Biochemist: The target is acylphosphatase from Pseudomonadota: MQFQNILQFDKARWMMAKRLTIEGRVQGVGYRASFAGTALALGLAGWVRNRRNGAVEACIDGDAAAIETIILWAKRGPPAALVRNVTIEDAGELLLSDGSFKILPTQ

The starting nanobody, numbered sequentially, is: EVQLVESGGGLVQPGRSLTLSCAASGSITDLNLMGWYRQAPGKQRELVAAIYGDDTTYADSVKGRFTISRDNAKNSIYLQMNSLRPEDTALYYCARFASPVGAYAYWGQGTQVTVSS

Here is the predicted structure of the unmutated complex.
Amino acid sequence: MQFQNILQFDKARWMMAKRLTIEGRVQGVGYRASFAGTALALGLAGWVRNRRNGAVEACIDGDAAAIETIILWAKRGPPAALVRNVTIEDAGELLLSDGSFKILPTQ
Amino acid sequence: EVQLVESGGGLVQPGRSLTLSCAASGSITDLNLMGWYRQAPGKQRELVAAIYGDDTTYADSVKGRFTISRDNAKNSIYLQMNSLRPEDTALYYCARFASPVGAYAYWGQGTQVTVSS
């Protein structure tokens, strides 16, 4: 019979994802592409998409400092964006099949 | 193309301080998200601190001890590290994060910080 050694449980991965709703002049200004690039550089998983009401919506999961950092970035966005408000909520389940970050279709 | 050069690492005793510097070959502005990462042997690279405009973030393990700052005139960011602990031992990297076009991040070569008695 095999024994499995469970040496140490590390909380490197946080258990709660965040959902962002970003409002303002945030579509057509490179916001999603810049968000995705920033998320990838920070090692975050999740997705970003446009909403038909003009908002950008994102879901992010990963290291707490990285999440805090992209939220800081999201409040300003790329140079052409004019962010009026960022609403932050705890997310439910996140699609984290491989830790990727994706741009999803507009909803 | 932007090059980033870190300096200021070294061997220090626990409780002491160091200041890391990162000089960029190109201009940096408050529109550039920049930060410090570290990687200890056998561990994944982790974000230590980031700066965007006047706003900063820190890993929980360094809050209250480390301070990131930016000097646009010198094209540089800094990491003031106080009350150093052995677990801060790592190779420290400067990063300039994504612009709308091109690269997701630019990275330096790193500067070693070793905290040991």

All structures and binding changes discussed here are computational predictions rather than observations.

What do Leu31Ile in the binder's CDR1 and Asp55Tyr and Thr57Ile in CDR2 do together?

Structural biologist: They are predicted to weaken binding greatly. Originally, Leu31 meets target Arg76, Asp55 and Thr57 meet target Leu72, and Thr57 hydrogen-bonds to target Thr69. Isoleucine cannot make that bond, but the variant has no reliable pose, and no single replacement can be blamed.

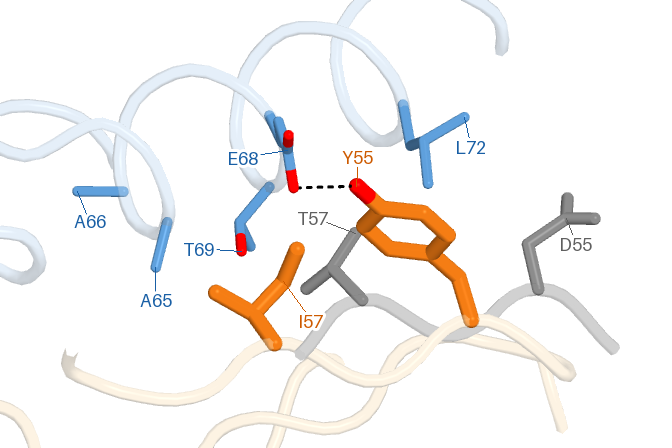
Thr57Ile and Asp55Tyr near target Glu68, Thr69 and Leu72, with old side chains gray, new ones orange and target residues blue. Only one of the repeated predictions is pictured each time, with dashes for its possible hydrogen bonds; a bond that most other predictions lack is treated as absent in the text.

Biochemist: What about Thr57Ser, with Ala98Glu and Pro100Thr in CDR3?

Structural biologist: The calculation favors this variant, which becomes the incumbent. Ser57 keeps the bond to target Thr69 but loses packing against Leu72, while positions 98 and 100 still only graze the target. The binder shifts, bringing its Ser99 and Ala103 against target Ser34 and Gly37, and moving Leu31 from target Arg76 to Pro79. The three replacements share the credit.

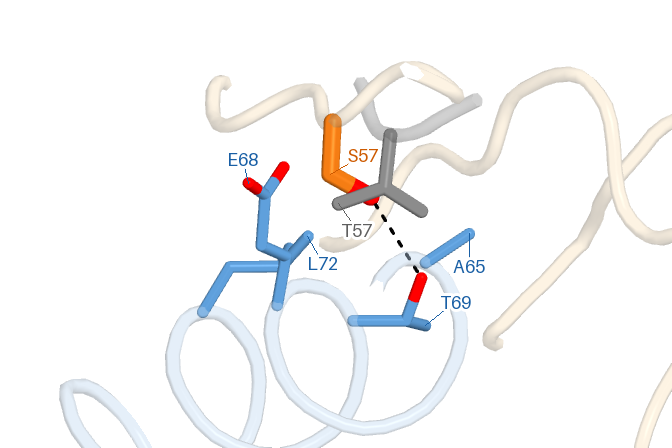
Thr57Ser beside target Glu68, Thr69 and Leu72.

Biochemist: And Tyr104Phe in CDR3?

Structural biologist: Predicted affinity is much lower. Tyr104 only brushes target Ala41, and the variant cannot be placed reliably, so the contacts leave the hydroxyl's importance unexplained.

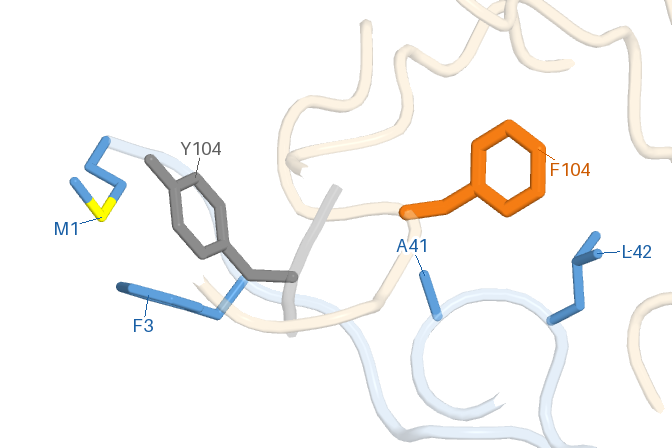
Tyr104Phe, overlaid on the incumbent's pose, near target Ala41 and Leu42.

Biochemist: How does Asp54Glu in CDR2 fare?

Structural biologist: Predicted binding is essentially unchanged, so the incumbent stays. Aspartate hardly reaches target Arg76, and the longer glutamate finds no stable partner.

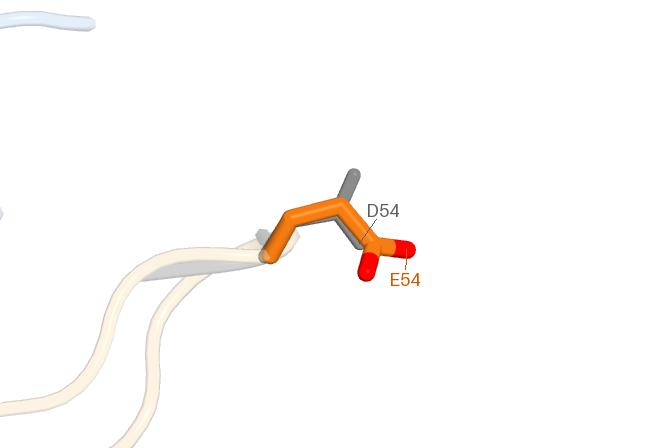
Asp54Glu, with no target residue close enough to draw.

Biochemist: What happens with Ser99Trp in CDR3?

Structural biologist: It is strongly disfavored by the calculation. Serine sits against the target helix at Ser34 and Thr38. Tryptophan exchanges Thr38 for target Trp73 and Pro78, while binder Leu31 loses target Pro79. The bulky ring may crowd the neighboring loop.

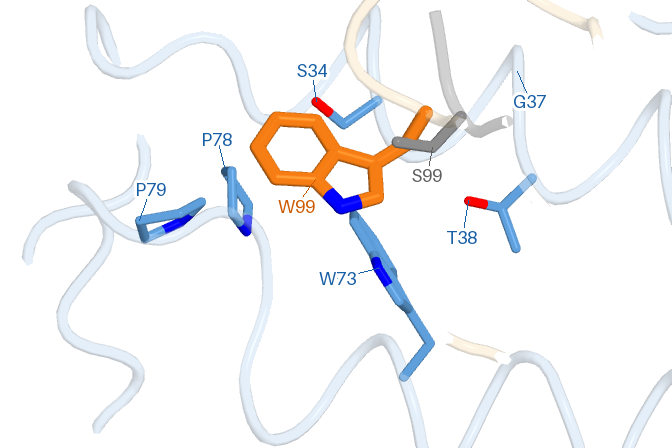
Ser99Trp among target Ser34, Thr38, Trp73 and Pro78.

Biochemist: And Phe97Tyr, also in CDR3?

Structural biologist: It is predicted to impair binding severely. Phenylalanine rests on target Ala41 and Leu42. Tyrosine yields no dependable pose, perhaps because burying a hydroxyl against this nonpolar patch is costly.

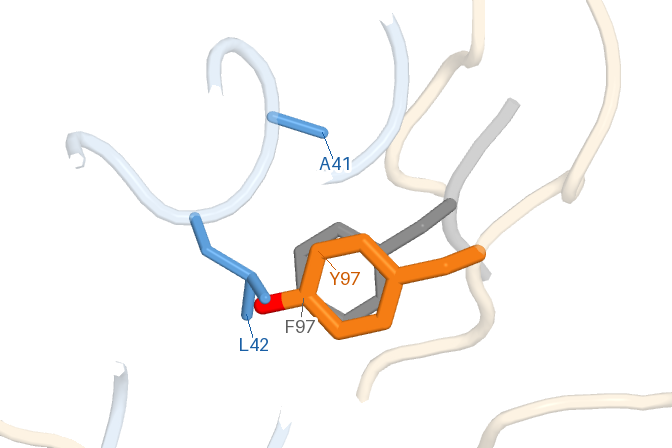
Phe97Tyr beside target Ala41 and Leu42.

Biochemist: Suppose Tyr52Trp and Thr56Ile in CDR2 are combined with Ala103Val in CDR3?

Structural biologist: Predicted affinity is far lower. Tyr52 lies against target Leu72, Trp73 and Arg76, hydrogen-bonding to Trp73 and the Gly77 backbone. Ala103 fits against target Gly37 and Leu40, while Thr56 skims target Leu72. Larger side chains might spoil these fits, but with three changes and no trustworthy pose, the cause stays open.

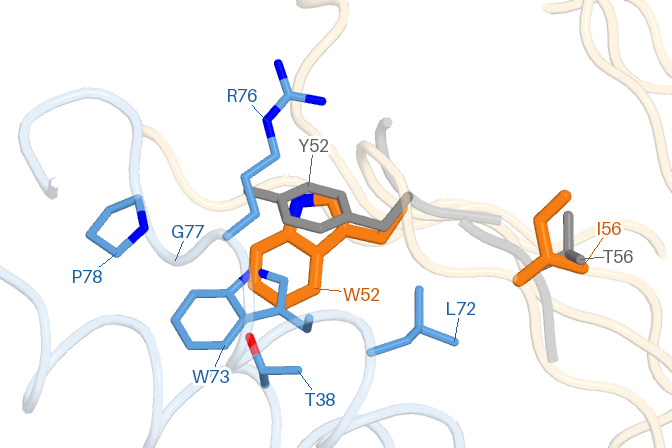
Tyr52Trp and Thr56Ile, overlaid on the incumbent's pose, near target Leu72, Trp73 and Arg76.

Biochemist: What does Leu33Asn in CDR1 do?

Structural biologist: It is predicted to diminish binding sharply. Leucine contacts target Thr69, and a polar amide probably substitutes poorly for that hydrophobic packing, though the variant's placement is uncertain.

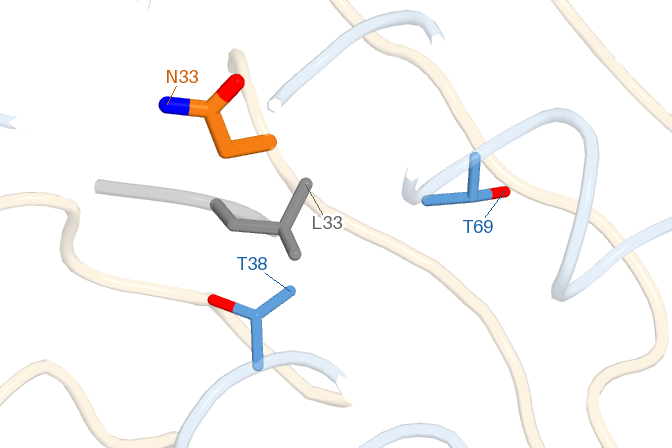
Leu33Asn near target Thr38 and Thr69.

Biochemist: How about Phe97Pro?

Structural biologist: The calculation heavily disfavors it, and no clear pose emerges. Proline removes the aromatic ring covering target Ala41 and Leu42, and may also distort the start of CDR3.

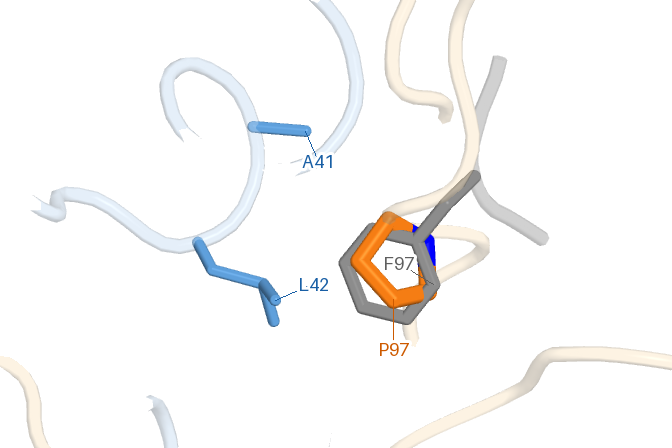
Phe97Pro beside target Ala41 and Leu42.

Biochemist: And Leu33Asp, Thr56Ser and Ser57Thr together?

Structural biologist: They are predicted to weaken binding greatly. In the incumbent, Leu33 and Ser57 both engage target Thr69; the variant's contacts cannot be assigned. Burying a charge at 33 is a plausible cause, consistent with Leu33Asn, but this variant doesn't isolate it.

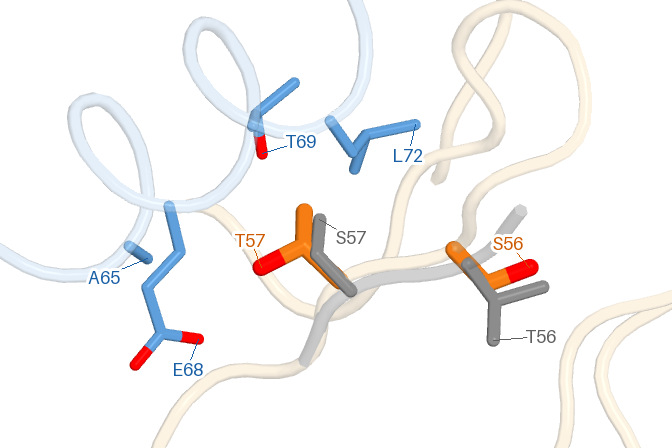
Ser57Thr and Thr56Ser, overlaid on the incumbent's pose, near target Glu68, Thr69 and Leu72.

Biochemist: What comes of Leu31Tyr?

Structural biologist: It is predicted to boost binding and is carried forward. Leucine meets only target Pro79, whereas tyrosine spans Arg76, Pro78 and Pro79. Aromatic rings pack well against prolines, which may explain the gain. Binder Asp30 also forms a salt bridge with target Arg76.

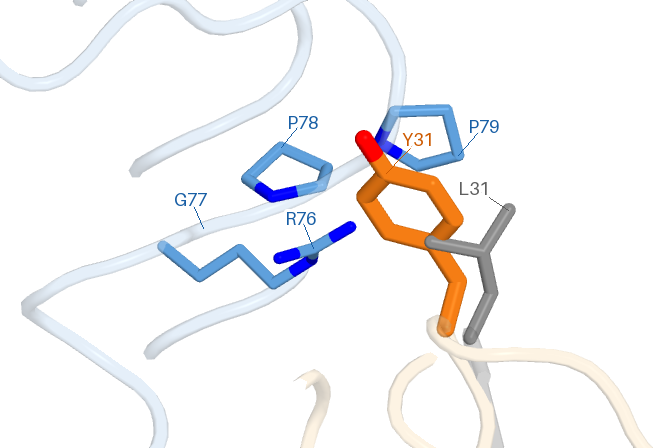
Leu31Tyr beside target Arg76, Pro78 and Pro79.

Biochemist: And Gly53Glu in CDR2?

Structural biologist: Predicted affinity is much lower. Glycine scarcely contacts target Arg76, while glutamate lies against it and forms a salt bridge. However, binder Asp30 loses its own bridge to that arginine, and Tyr31 loses target Pro78. The new pairing seems to come at the expense of existing ones, and the loop may need glycine's flexibility.

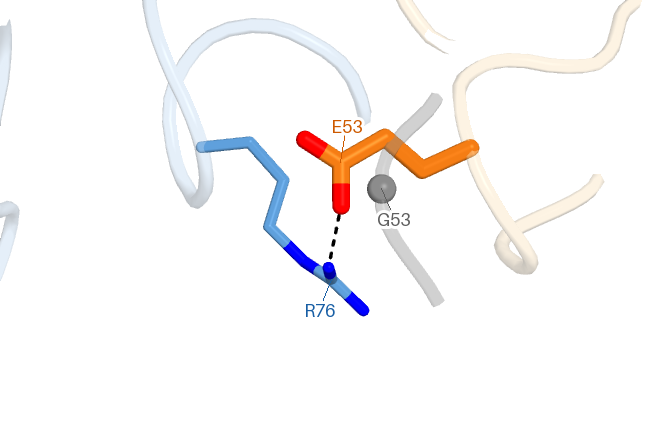
Gly53Glu beside target Arg76.

Biochemist: What does Ser57Thr do alone?

Structural biologist: It is predicted to strengthen binding, so the restored threonine joins the incumbent. Serine by now only grazes the target helix, whereas threonine, with its extra methyl, rests on target Leu72. The pose shifts: binder Leu33 reaches target Trp73, and framework Tyr37 meets target Ala65 and hydrogen-bonds to Thr69. These gains apparently outweigh losing the Asp30 salt bridge and some packing on target Thr69. This suggests that companion replacements drove the earlier outcomes involving serine and threonine here.

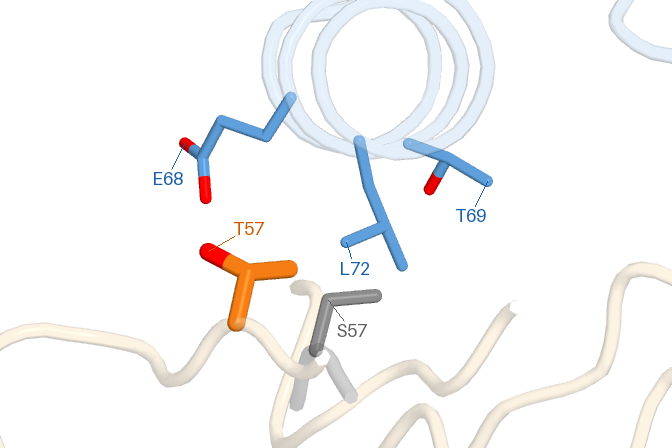
Ser57Thr beside target Glu68, Thr69 and Leu72.

Biochemist: How does Asp54Tyr compare?

Structural biologist: It is disfavored by the calculation. Both residues merely brush target Arg76, so the contacts don't explain the loss.

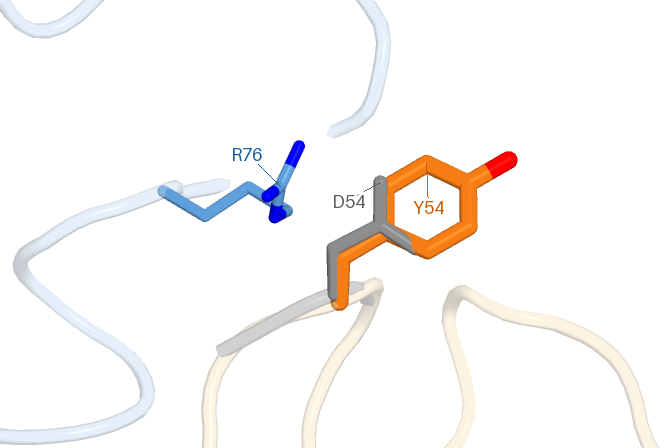
Asp54Tyr near target Arg76.

Biochemist: What about Phe97Met?

Structural biologist: It is predicted to impair binding greatly. Phe97 now touches target Thr69 as well as Ala41 and Leu42, and methionine keeps only the latter two. The binder shifts, gaining some CDR2 contacts, but its Leu33 loses target Trp73 and its Tyr37 loses target Ala65 and Thr69. A flexible chain may brace the interface less well than a ring.

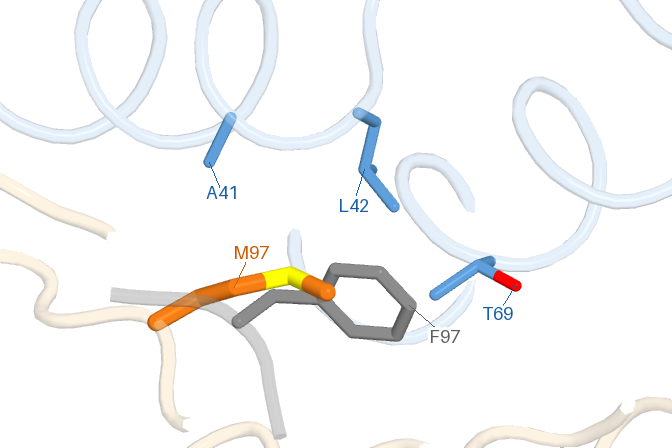
Phe97Met beside target Ala41, Leu42 and Thr69.

Biochemist: And Phe97Leu?

Structural biologist: Predicted affinity is lower, though the drop is smaller than with methionine. Leucine also keeps target Ala41 and Leu42 but misses Thr69, and binder Tyr37 loses the same contacts as the pose shifts. Hydrophobicity alone appears insufficient here.

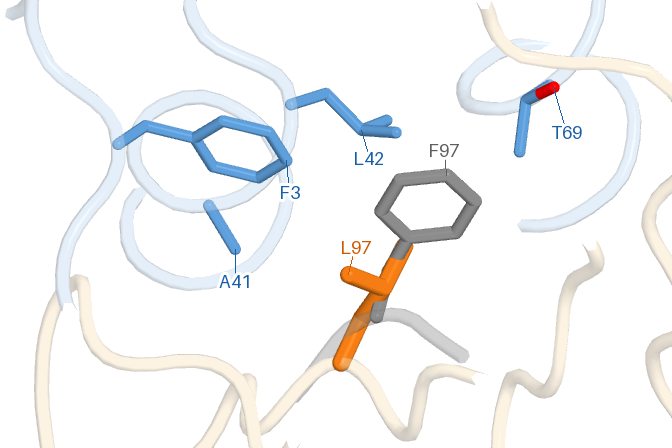
Phe97Leu near target Phe3, Ala41, Leu42 and Thr69.

Biochemist: Which design comes out best overall?

Structural biologist: The one carrying Leu31Tyr, Ala98Glu and Pro100Thr, whose predicted affinity is far higher than the starting nanobody's: EVQLVESGGGLVQPGRSLTLSCAASGSITDYNLMGWYRQAPGKQRELVAAIYGDDTTYADSVKGRFTISRDNAKNSIYLQMNSLRPEDTALYYCARFESTVGAYAYWGQGTQVTVSS

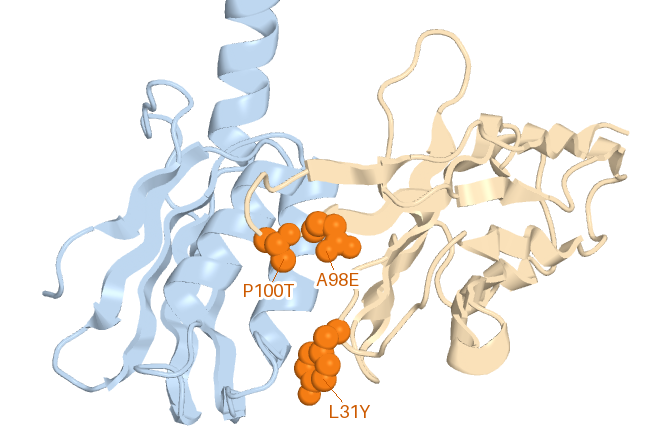
The final complex, with the target pale blue, the binder pale orange and side chains that differ from the start as orange spheres.

Biochemist: So what does this target want from a binder?

Structural biologist: The predictions favor three aromatic anchors: Phe97 on target Ala41, Leu42 and Thr69; Tyr31 on the target loop at Pro79; and Tyr52, never varied alone, hydrogen-bonding to target Trp73 and Gly77. Around them, they favor hydrophobic Leu33 against target Thr69 and Trp73, and Thr57 against target Leu72, with framework Tyr37 and Leu47 on the same helix. Small side chains at binder 99 and probably 103 suit the helix around target Gly37.

On the binder, they disfavor polar residues at 33, tryptophan at 99, glutamate at 53, tyrosine at 54, removing Tyr104's hydroxyl, and every replacement tried for Phe97. An added contact or salt bridge needs weighing against whatever it displaces.